# Nanobody mutants against the GTP-binding protein Era

Target, Era from Alphaproteobacteria: MTEPRVKSELWVKAQLRLCDMAFLPAVVVRRGDPDAGLVLIKVNRLGRGCELLGRRFNDDGERVWTVIAGGSEPESEASCDAYIARELQIDTDLWVIEIEDAQGQYKPDGQEPLRQKPRS

Starting nanobody, numbered sequentially along its chain: EVQLVESGGGVVQPGRSLRLSCAASGFTIDFQTMHWVRQAPGKGLEWIGNILDPELTDYNPSLKSLVTISRDDSTNTLYLQMNSLRAEDTAIYYCAKVGPSRSKRPGKGRFTYWGKGTLVTVSS

This is the structural model for those sequences.
Amino acid sequence: MTEPRVKSELWVKAQLRLCDMAFLPAVVVRRGDPDAGLVLIKVNRLGRGCELLGRRFNDDGERVWTVIAGGSEPESEASCDAYIARELQIDTDLWVIEIEDAQGQYKPDGQEPLRQKPRS
Amino acid sequence: EVQLVESGGGVVQPGRSLRLSCAASGFTIDFQTMHWVRQAPGKGLEWIGNILDPELTDYNPSLKSLVTISRDDSTNTLYLQMNSLRAEDTAIYYCAKVGPSRSKRPGKGRFTYWGKGTLVTVSS
């Protein structure tokens, strides 16, 4: 049984409430379209890297939360910010949320986001 | 600069009602979970409740029949309505939020941003 579709604004508010309950600072960096705007989530680990999360199709054709930029390197926040800046020039309906999460508590939809390792 | 300024405190008789205000500047409150907390003389911090929007509120169970939190996005202001006030409601009342650690100021508990507070004294 699939869940009903949730408006983007309501989903964003649910994430903000979950973060507040866990005492994770969270801010809406960019407000997007309230009904169907896509959401990017920048997760800042405060010196342990920064990851940008977005919904991407997996091999089964399902949209799943995926690390689409950043990592554990010192430059990772800059990489996330550069990705966000490029996306915002293309998609004016995009939501951007930033969460400070040093301990790795935040998981969108309760699931660990997909991470793709280098093959070489 | 983020600022929170509480107002509306004062001396009030038991059984009366009082509405406190919290004016926010340096950010808009319309995607921020805002909290009210209080500190009675000689006591620790007591959480009163929070609000993200009018339909997303949560309250300390011991206080929920006596208080209502609301907000006005057009004036960027948070409110605390308190009813049937009792002597034990005497306290300094603060509005607060969890904020980014890089702009963190010395705070109370786990809240990063606080106002200076407004004193409510319930006395006959």

Every complex described here is a computed model, and every binding outcome is a prediction drawn from such models, not a measurement.

## Tryptophan in place of Arg110

Arg110, in the binder's CDR3 loop, rests against the target's Phe23. What happens with tryptophan in its place?

Prediction: The modelled interface deteriorates sharply, and the starting design remains the baseline. The mutant has no reliable placement on Era, so its contacts are unknown. Two aromatic rings can pair well, but there may be no room here for a rigid indole.

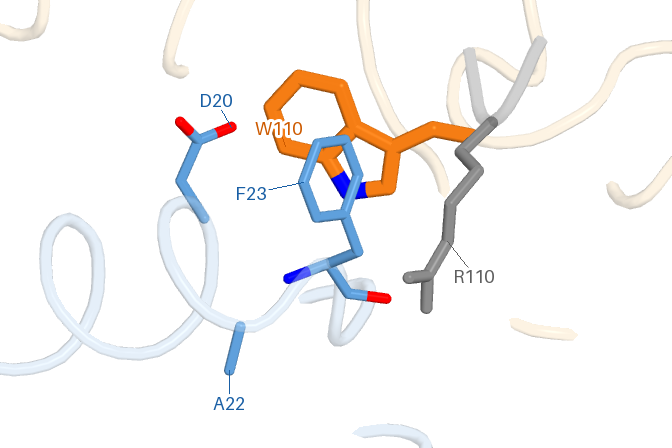
Tryptophan (orange) in place of Arg110 (gray), overlaid on the earlier design's pose, with target Asp20, Ala22 and Phe23 in blue. Each close-up shows one of several predicted models, with close polar atoms joined by dashes; the text counts only contacts that most of the models share.

## Glycine in place of Arg110

Glycine in place of Arg110 removes the side chain that lies on target Phe23. How does the mutant compare with the baseline?

Prediction: Predicted binding is stronger, and this mutant becomes the baseline. Gly110 only grazes target Phe23, so added contact does not explain the gain. Glycine may relieve crowding or let CDR3 bend in a way that other residues resist.

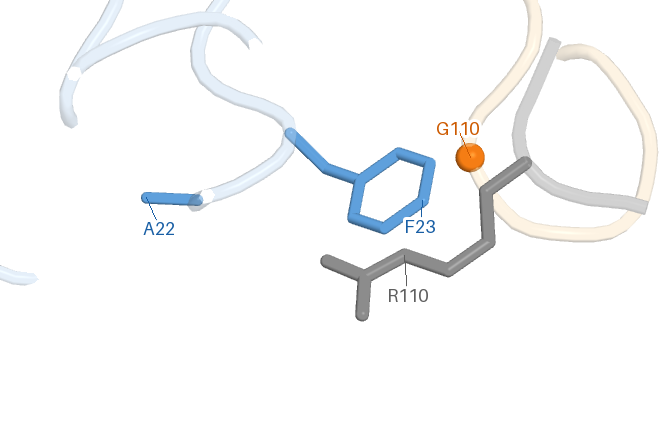
Glycine in place of Arg110, beside target Ala22 and Phe23.

## Valine in place of Thr33

Thr33, in the binder's CDR1, sits against Asp20 on a target helix. What follows when valine takes its place, exchanging a hydroxyl for a methyl?

Prediction: The edit is predicted to improve binding and is carried forward. Val33 still meets target Asp20, although binder His35 stops packing there and binder Asn50 loses a hydrogen bond to target Arg17. The contacts do not explain the gain; perhaps a methyl is easier to bury here than a hydroxyl.

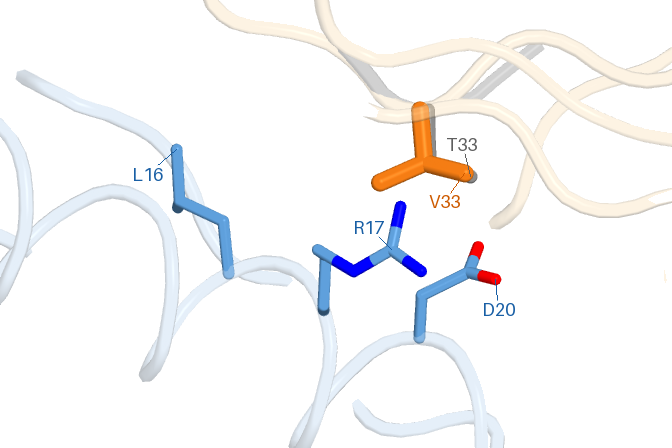
Valine in place of Thr33, with target Leu16, Arg17 and Asp20.

## Glutamate in place of Phe31

The binder's Phe31, in CDR1, lies among target Glu9, Lys13, Leu16, Val28, Arg31 and Trp95. How does glutamate fare in its place?

Prediction: Predicted binding is far weaker, and the baseline keeps Phe31. No dependable binding arrangement emerges. The ring probably fills a largely nonpolar pocket, where a carboxylate would be costly to bury despite the basic residues nearby.

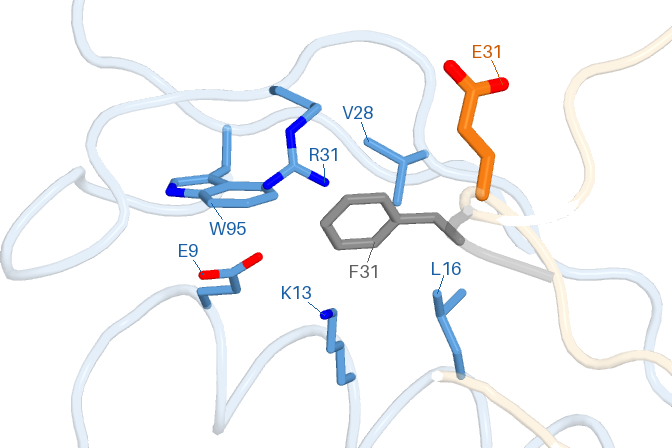
Glutamate in place of Phe31, with target Glu9, Lys13, Leu16, Val28, Arg31 and Trp95.

## Tyrosine in place of Asn50

Asn50, in the binder's CDR2, makes only marginal contact with target Asp20. What does the larger tyrosine do in its place?

Prediction: The modelled interface deteriorates, so Asn50 stays. Tyr50 packs against target Arg17 and hydrogen-bonds to it, while binder Leu52 and Leu56 both lose their packing on that arginine. The new contact seems to displace more useful ones.

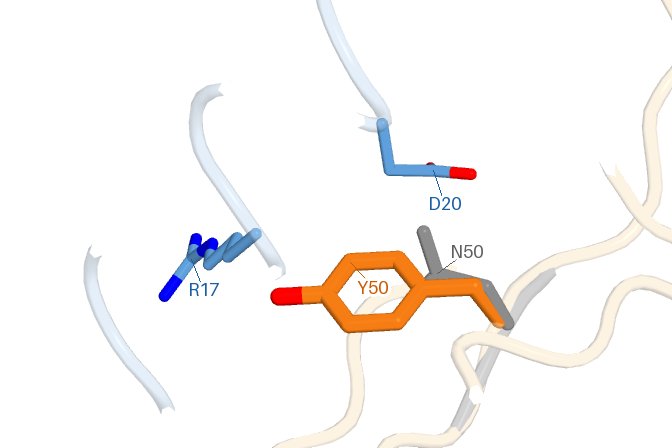
Tyrosine in place of Asn50, near target Arg17 and Asp20.

## Leucine in place of Gln32

The binder's Gln32, in CDR1, brushes Ala26 and Val27 on a target strand. What is the effect of a nonpolar leucine in its place?

Prediction: The edit is predicted to impair binding and is dropped. Leu32 merely skims target Ala26, although binder His35 regains its packing on target Asp20. Leucine apparently gives up a polar group without finding a snug hydrophobic fit in return.

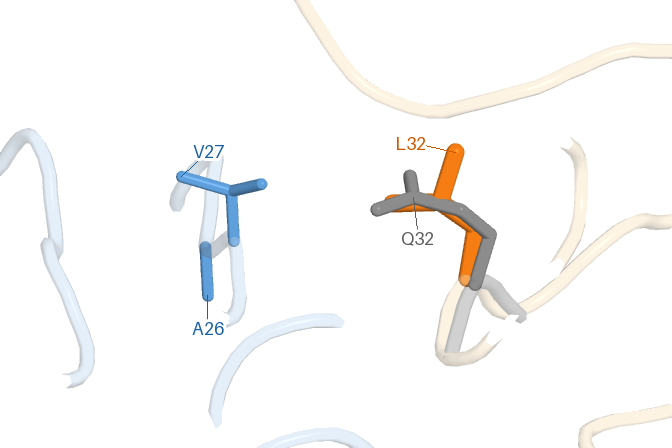
Leucine in place of Gln32, beside target Ala26 and Val27.

## Glycine in place of Leu52, glutamate in place of Phe111

The binder's Leu52, in CDR2, leans on target Lys13, Leu16 and Arg17, and its Phe111, in CDR3, on target Phe23. What if they become glycine and glutamate, respectively?

Prediction: Predicted binding is much weaker, and neither edit is kept. The model cannot place this mutant with confidence. Each edit removes a hydrophobic side chain from the interface, so either or both could be responsible.

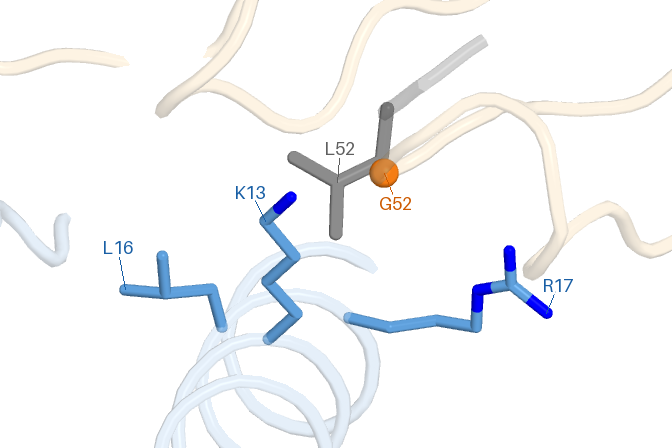
Glycine in place of Leu52, with target Lys13, Leu16 and Arg17.

## Threonine in place of Ser101, glycine in place of Ser103

In CDR3, Ser101 makes backbone and side-chain hydrogen bonds with target Glu100, while Ser103 has no lasting target contact. What comes of threonine at 101 together with glycine at 103?

Prediction: The modelled interface improves, and both edits enter the baseline. Thr101 keeps the hydrogen bonds, and Gly103 lightly touches target Leu46 and Glu100. Binder Pro100 now packs against target Val27, and binder Arg102 adds a backbone hydrogen bond to target Glu100. The loop seems to settle closer to the target's strands, though neither edit can be credited alone.

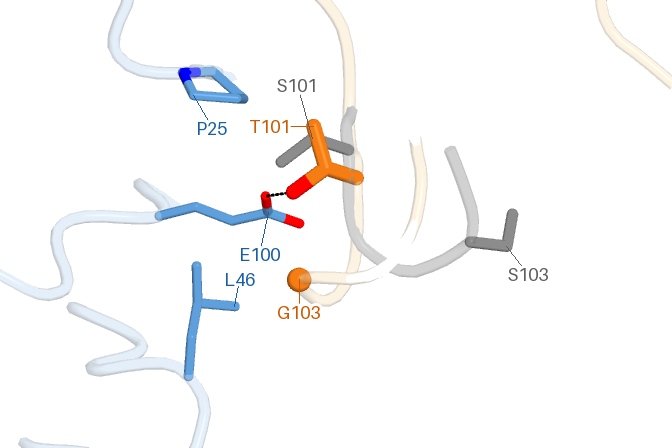
Threonine in place of Ser101 and glycine in place of Ser103, with target Pro25, Leu46 and Glu100.

## Alanine in place of Gly110

The binder's Gly110 scarcely reaches target Phe23. Alanine in its place adds a methyl group. What is the result?

Prediction: The edit is predicted to impair binding severely, so Gly110 stays. Ala110 does pack against target Phe23. Such a large penalty for one methyl suggests that the loop needs a backbone shape or a close approach that only glycine allows.

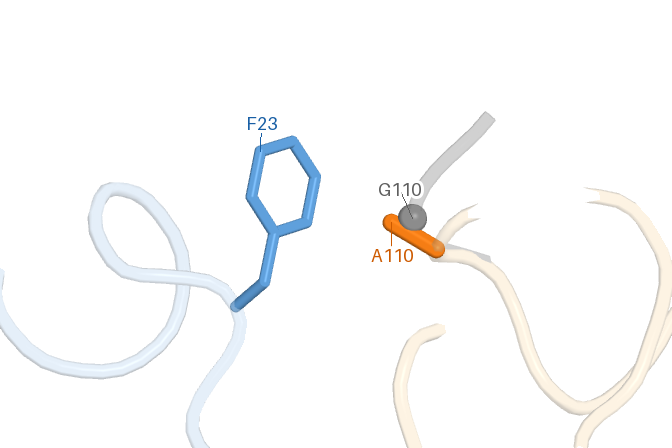
Alanine in place of Gly110, next to target Phe23.

## Arginine in place of Gly110

Arginine in place of Gly110, which has only slight contact with target Phe23, restores the starting residue. How does it fare in the present baseline?

Prediction: The modelled interface deteriorates greatly, and glycine is retained. Arg110 recovers its packing on target Phe23, yet, as with alanine, more contact accompanies a poorer result. A side chain here probably disturbs the fit of the surrounding loop.

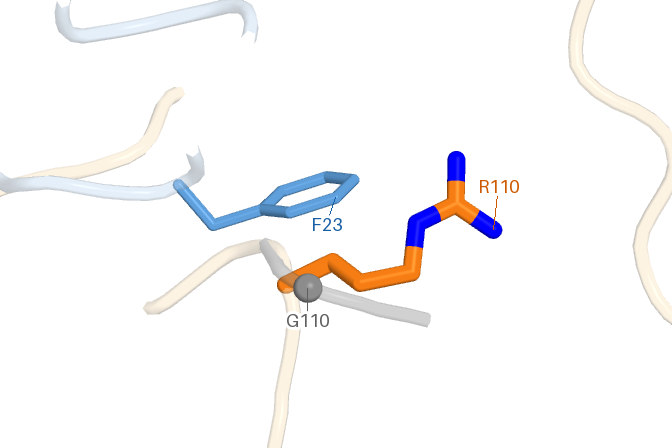
Arginine in place of Gly110, next to target Phe23.

## Glutamate in place of Phe31, with Thr101 and Gly103 present

The binder's Phe31 now touches target Val12 as well as Glu9, Lys13, Leu16, Val28, Arg31 and Trp95. What does glutamate do in this setting?

Prediction: Predicted binding is again far weaker, and the baseline stands. This time the mutant can be placed, and binder Glu31 forms a salt bridge with target Arg31. Binder Asp53 gains packing on target Lys13, while binder Leu56 trades packing on target Arg17 for a backbone hydrogen bond. These contacts apparently cannot make up for the buried ring.

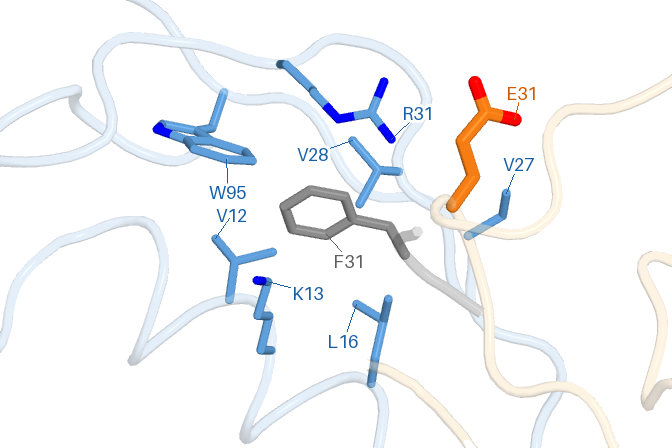
Glutamate in place of Phe31, with target Val12, Lys13, Leu16, Val28, Arg31 and Trp95.

## Proline in place of Gly103, tyrosine in place of Phe111

In CDR3, Gly103 grazes target Leu46 and Glu100, and Phe111 rests on target Phe23. How does a mutant with proline at 103 and tyrosine at 111 compare?

Prediction: The pair is predicted to impair binding and is set aside. Tyr111 still rests on target Phe23, but Pro103 has no stable contact, and binder Arg102 loses its backbone hydrogen bond to target Glu100. Binder Leu56 gains one to target Arg17. Proline may restrict the loop unfavorably, though a cost from tyrosine cannot be excluded.

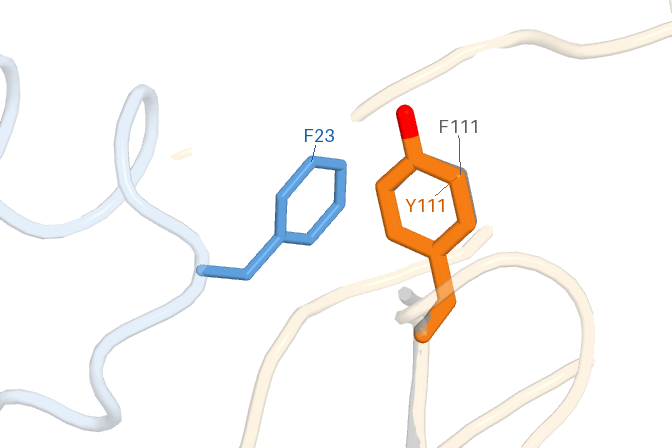
Tyrosine in place of Phe111, beside target Phe23.

## Lysine in place of Pro100

The binder's Pro100, in CDR3, lies against target Val27. What happens with a flexible, positively charged lysine in its place?

Prediction: Predicted binding is weaker, and Pro100 stays. Lys100 packs against target Val27 and Glu100 and forms a salt bridge with target Glu98, but binder Arg102 loses its salt bridge to target Glu77. Exchanging one ion pair for another may gain little, while proline's rigidity is lost.

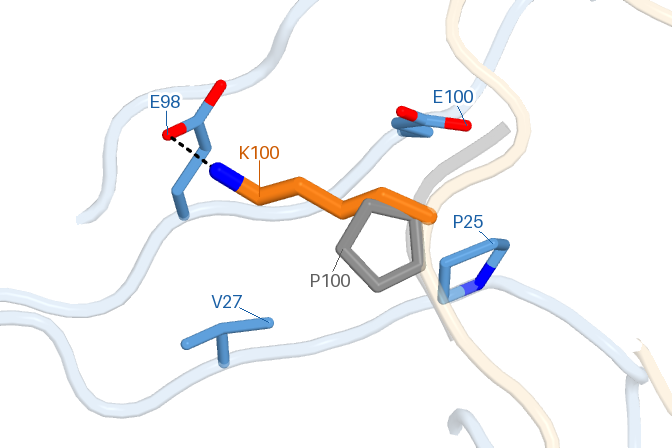
Lysine in place of Pro100, with target Pro25, Val27, Glu98 and Glu100.

## Serine in place of Thr101, valine in place of Gly107

In CDR3, Thr101 hydrogen-bonds with target Glu100, and Gly107 has no persistent target contact. What follows from serine at 101 and valine at 107?

Prediction: Predicted binding is essentially unchanged, and the baseline is kept. Ser101 retains only the backbone hydrogen bond to target Glu100, and Val107 finds no steady partner. Unless the edits offset each other, threonine matters little, which hints that Gly103 contributes more to the earlier paired gain.

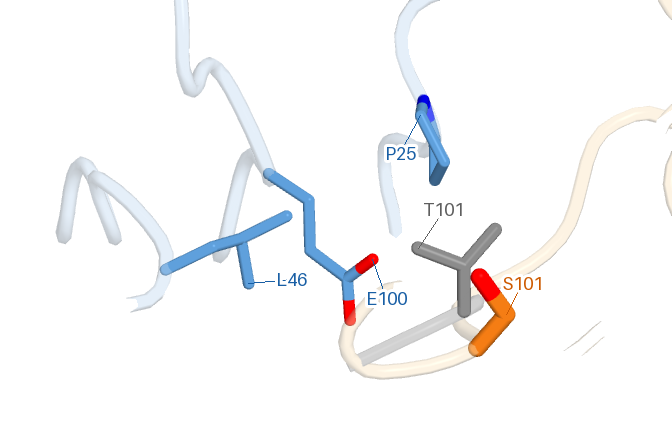
Serine in place of Thr101, with target Pro25, Leu46 and Glu100.

## Arginine in place of Phe31, valine in place of Leu56

The binder's Phe31 occupies the pocket around target Leu16, Val28 and Trp95, and its Leu56, in CDR2, lies along target Lys13 and Arg17. What if they become arginine and valine, respectively?

Prediction: The modelled interface deteriorates sharply, and both edits are discarded. The new arginine hydrogen-bonds to the backbone of target Val28 and Val29, but packs only against target Val28 and Arg31, close to the latter's positive charge. Val56 reaches only target Arg17, and binder Pro100 loses its packing on target Val27. Poor pocket filling and charge repulsion are likely causes, though valine may contribute.

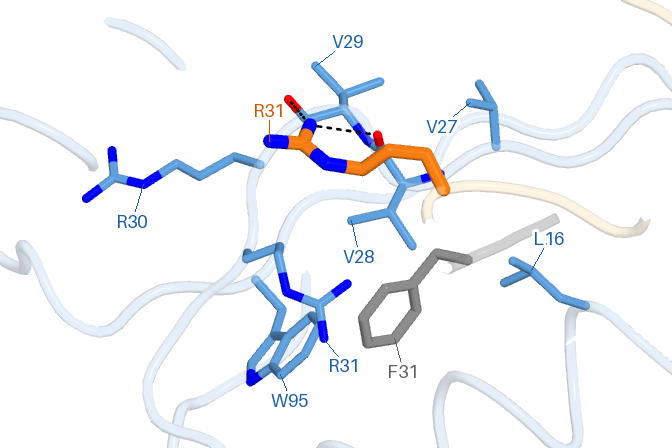
Arginine in place of Phe31, with target Leu16, Val28, Val29, Arg31 and Trp95.

## Asparagine in place of Val98, alanine in place of Gly109

In CDR3, Val98 nestles against Phe23 and Pro25 of a target loop, and Gly109 just brushes that phenylalanine. What is the effect of asparagine at 98 with alanine at 109?

Prediction: The pair is predicted to impair binding greatly, leaving the baseline as it is. Asn98 hydrogen-bonds to target Asp20 instead of packing on the loop, and Ala109 makes no consistent contact. Binder Phe111 also comes off target Phe23, and binder Pro100 off target Val27. A polar residue may break up this hydrophobic cluster, or alanine may distort CDR3.

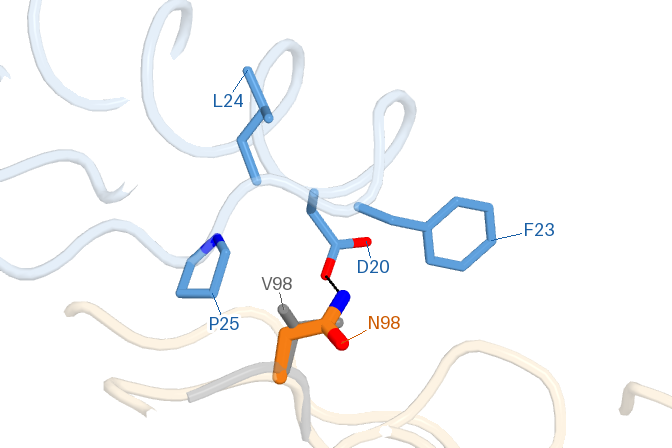
Asparagine in place of Val98, with target Asp20, Phe23, Leu24 and Pro25.

## The final design and what Era favors

The best design carries valine in place of Thr33, threonine in place of Ser101, and glycine in place of both Ser103 and Arg110. Its interface is modelled with confidence, and its predicted binding is far stronger than that of the starting nanobody.

Final sequence: EVQLVESGGGVVQPGRSLRLSCAASGFTIDFQVMHWVRQAPGKGLEWIGNILDPELTDYNPSLKSLVTISRDDSTNTLYLQMNSLRAEDTAIYYCAKVGPTRGKRPGKGGFTYWGKGTLVTVSS

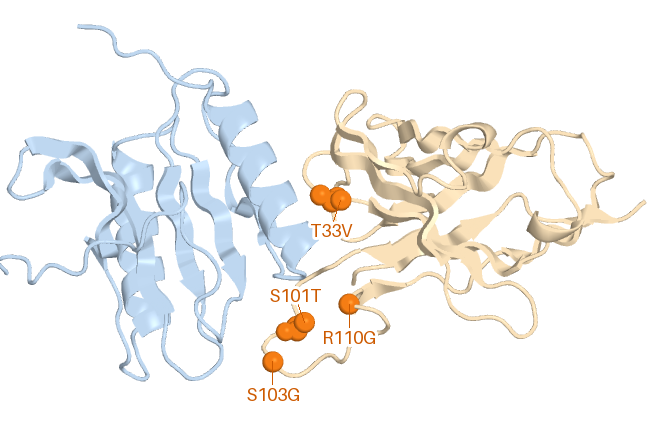
The whole final complex, with Era pale blue, the binder pale orange and the side chains that differ from the start as orange spheres.

The predictions favor a hydrophobic ring at binder position 31, where phenylalanine fills the pocket around target Val12, Leu16, Val28 and Trp95. They also favor keeping nonpolar Val98 and Phe111 against target Phe23, and Leu52 and Leu56 along target Lys13 and Arg17, although that evidence comes from paired edits. Valine is preferred to threonine at binder position 33. Polar contacts, untested by edits, complete this surface: binder Asp30, His35 and Asp53 pair with target Arg31, Asp20 and Lys13, respectively.

In CDR3, the predictions favor glycine at 110, probably glycine at 103, and proline at 100. Threonine or serine at binder position 101 supplies a backbone hydrogen bond to target Glu100, and binder Arg102 forms salt bridges with target Glu77 and Glu98.

The models argue against a charged residue at binder position 31, leucine at 32, a bulky ring at 50 and even a small side chain at 110. A new hydrogen bond or salt bridge is not expected to help when it costs existing packing or the shape of CDR3.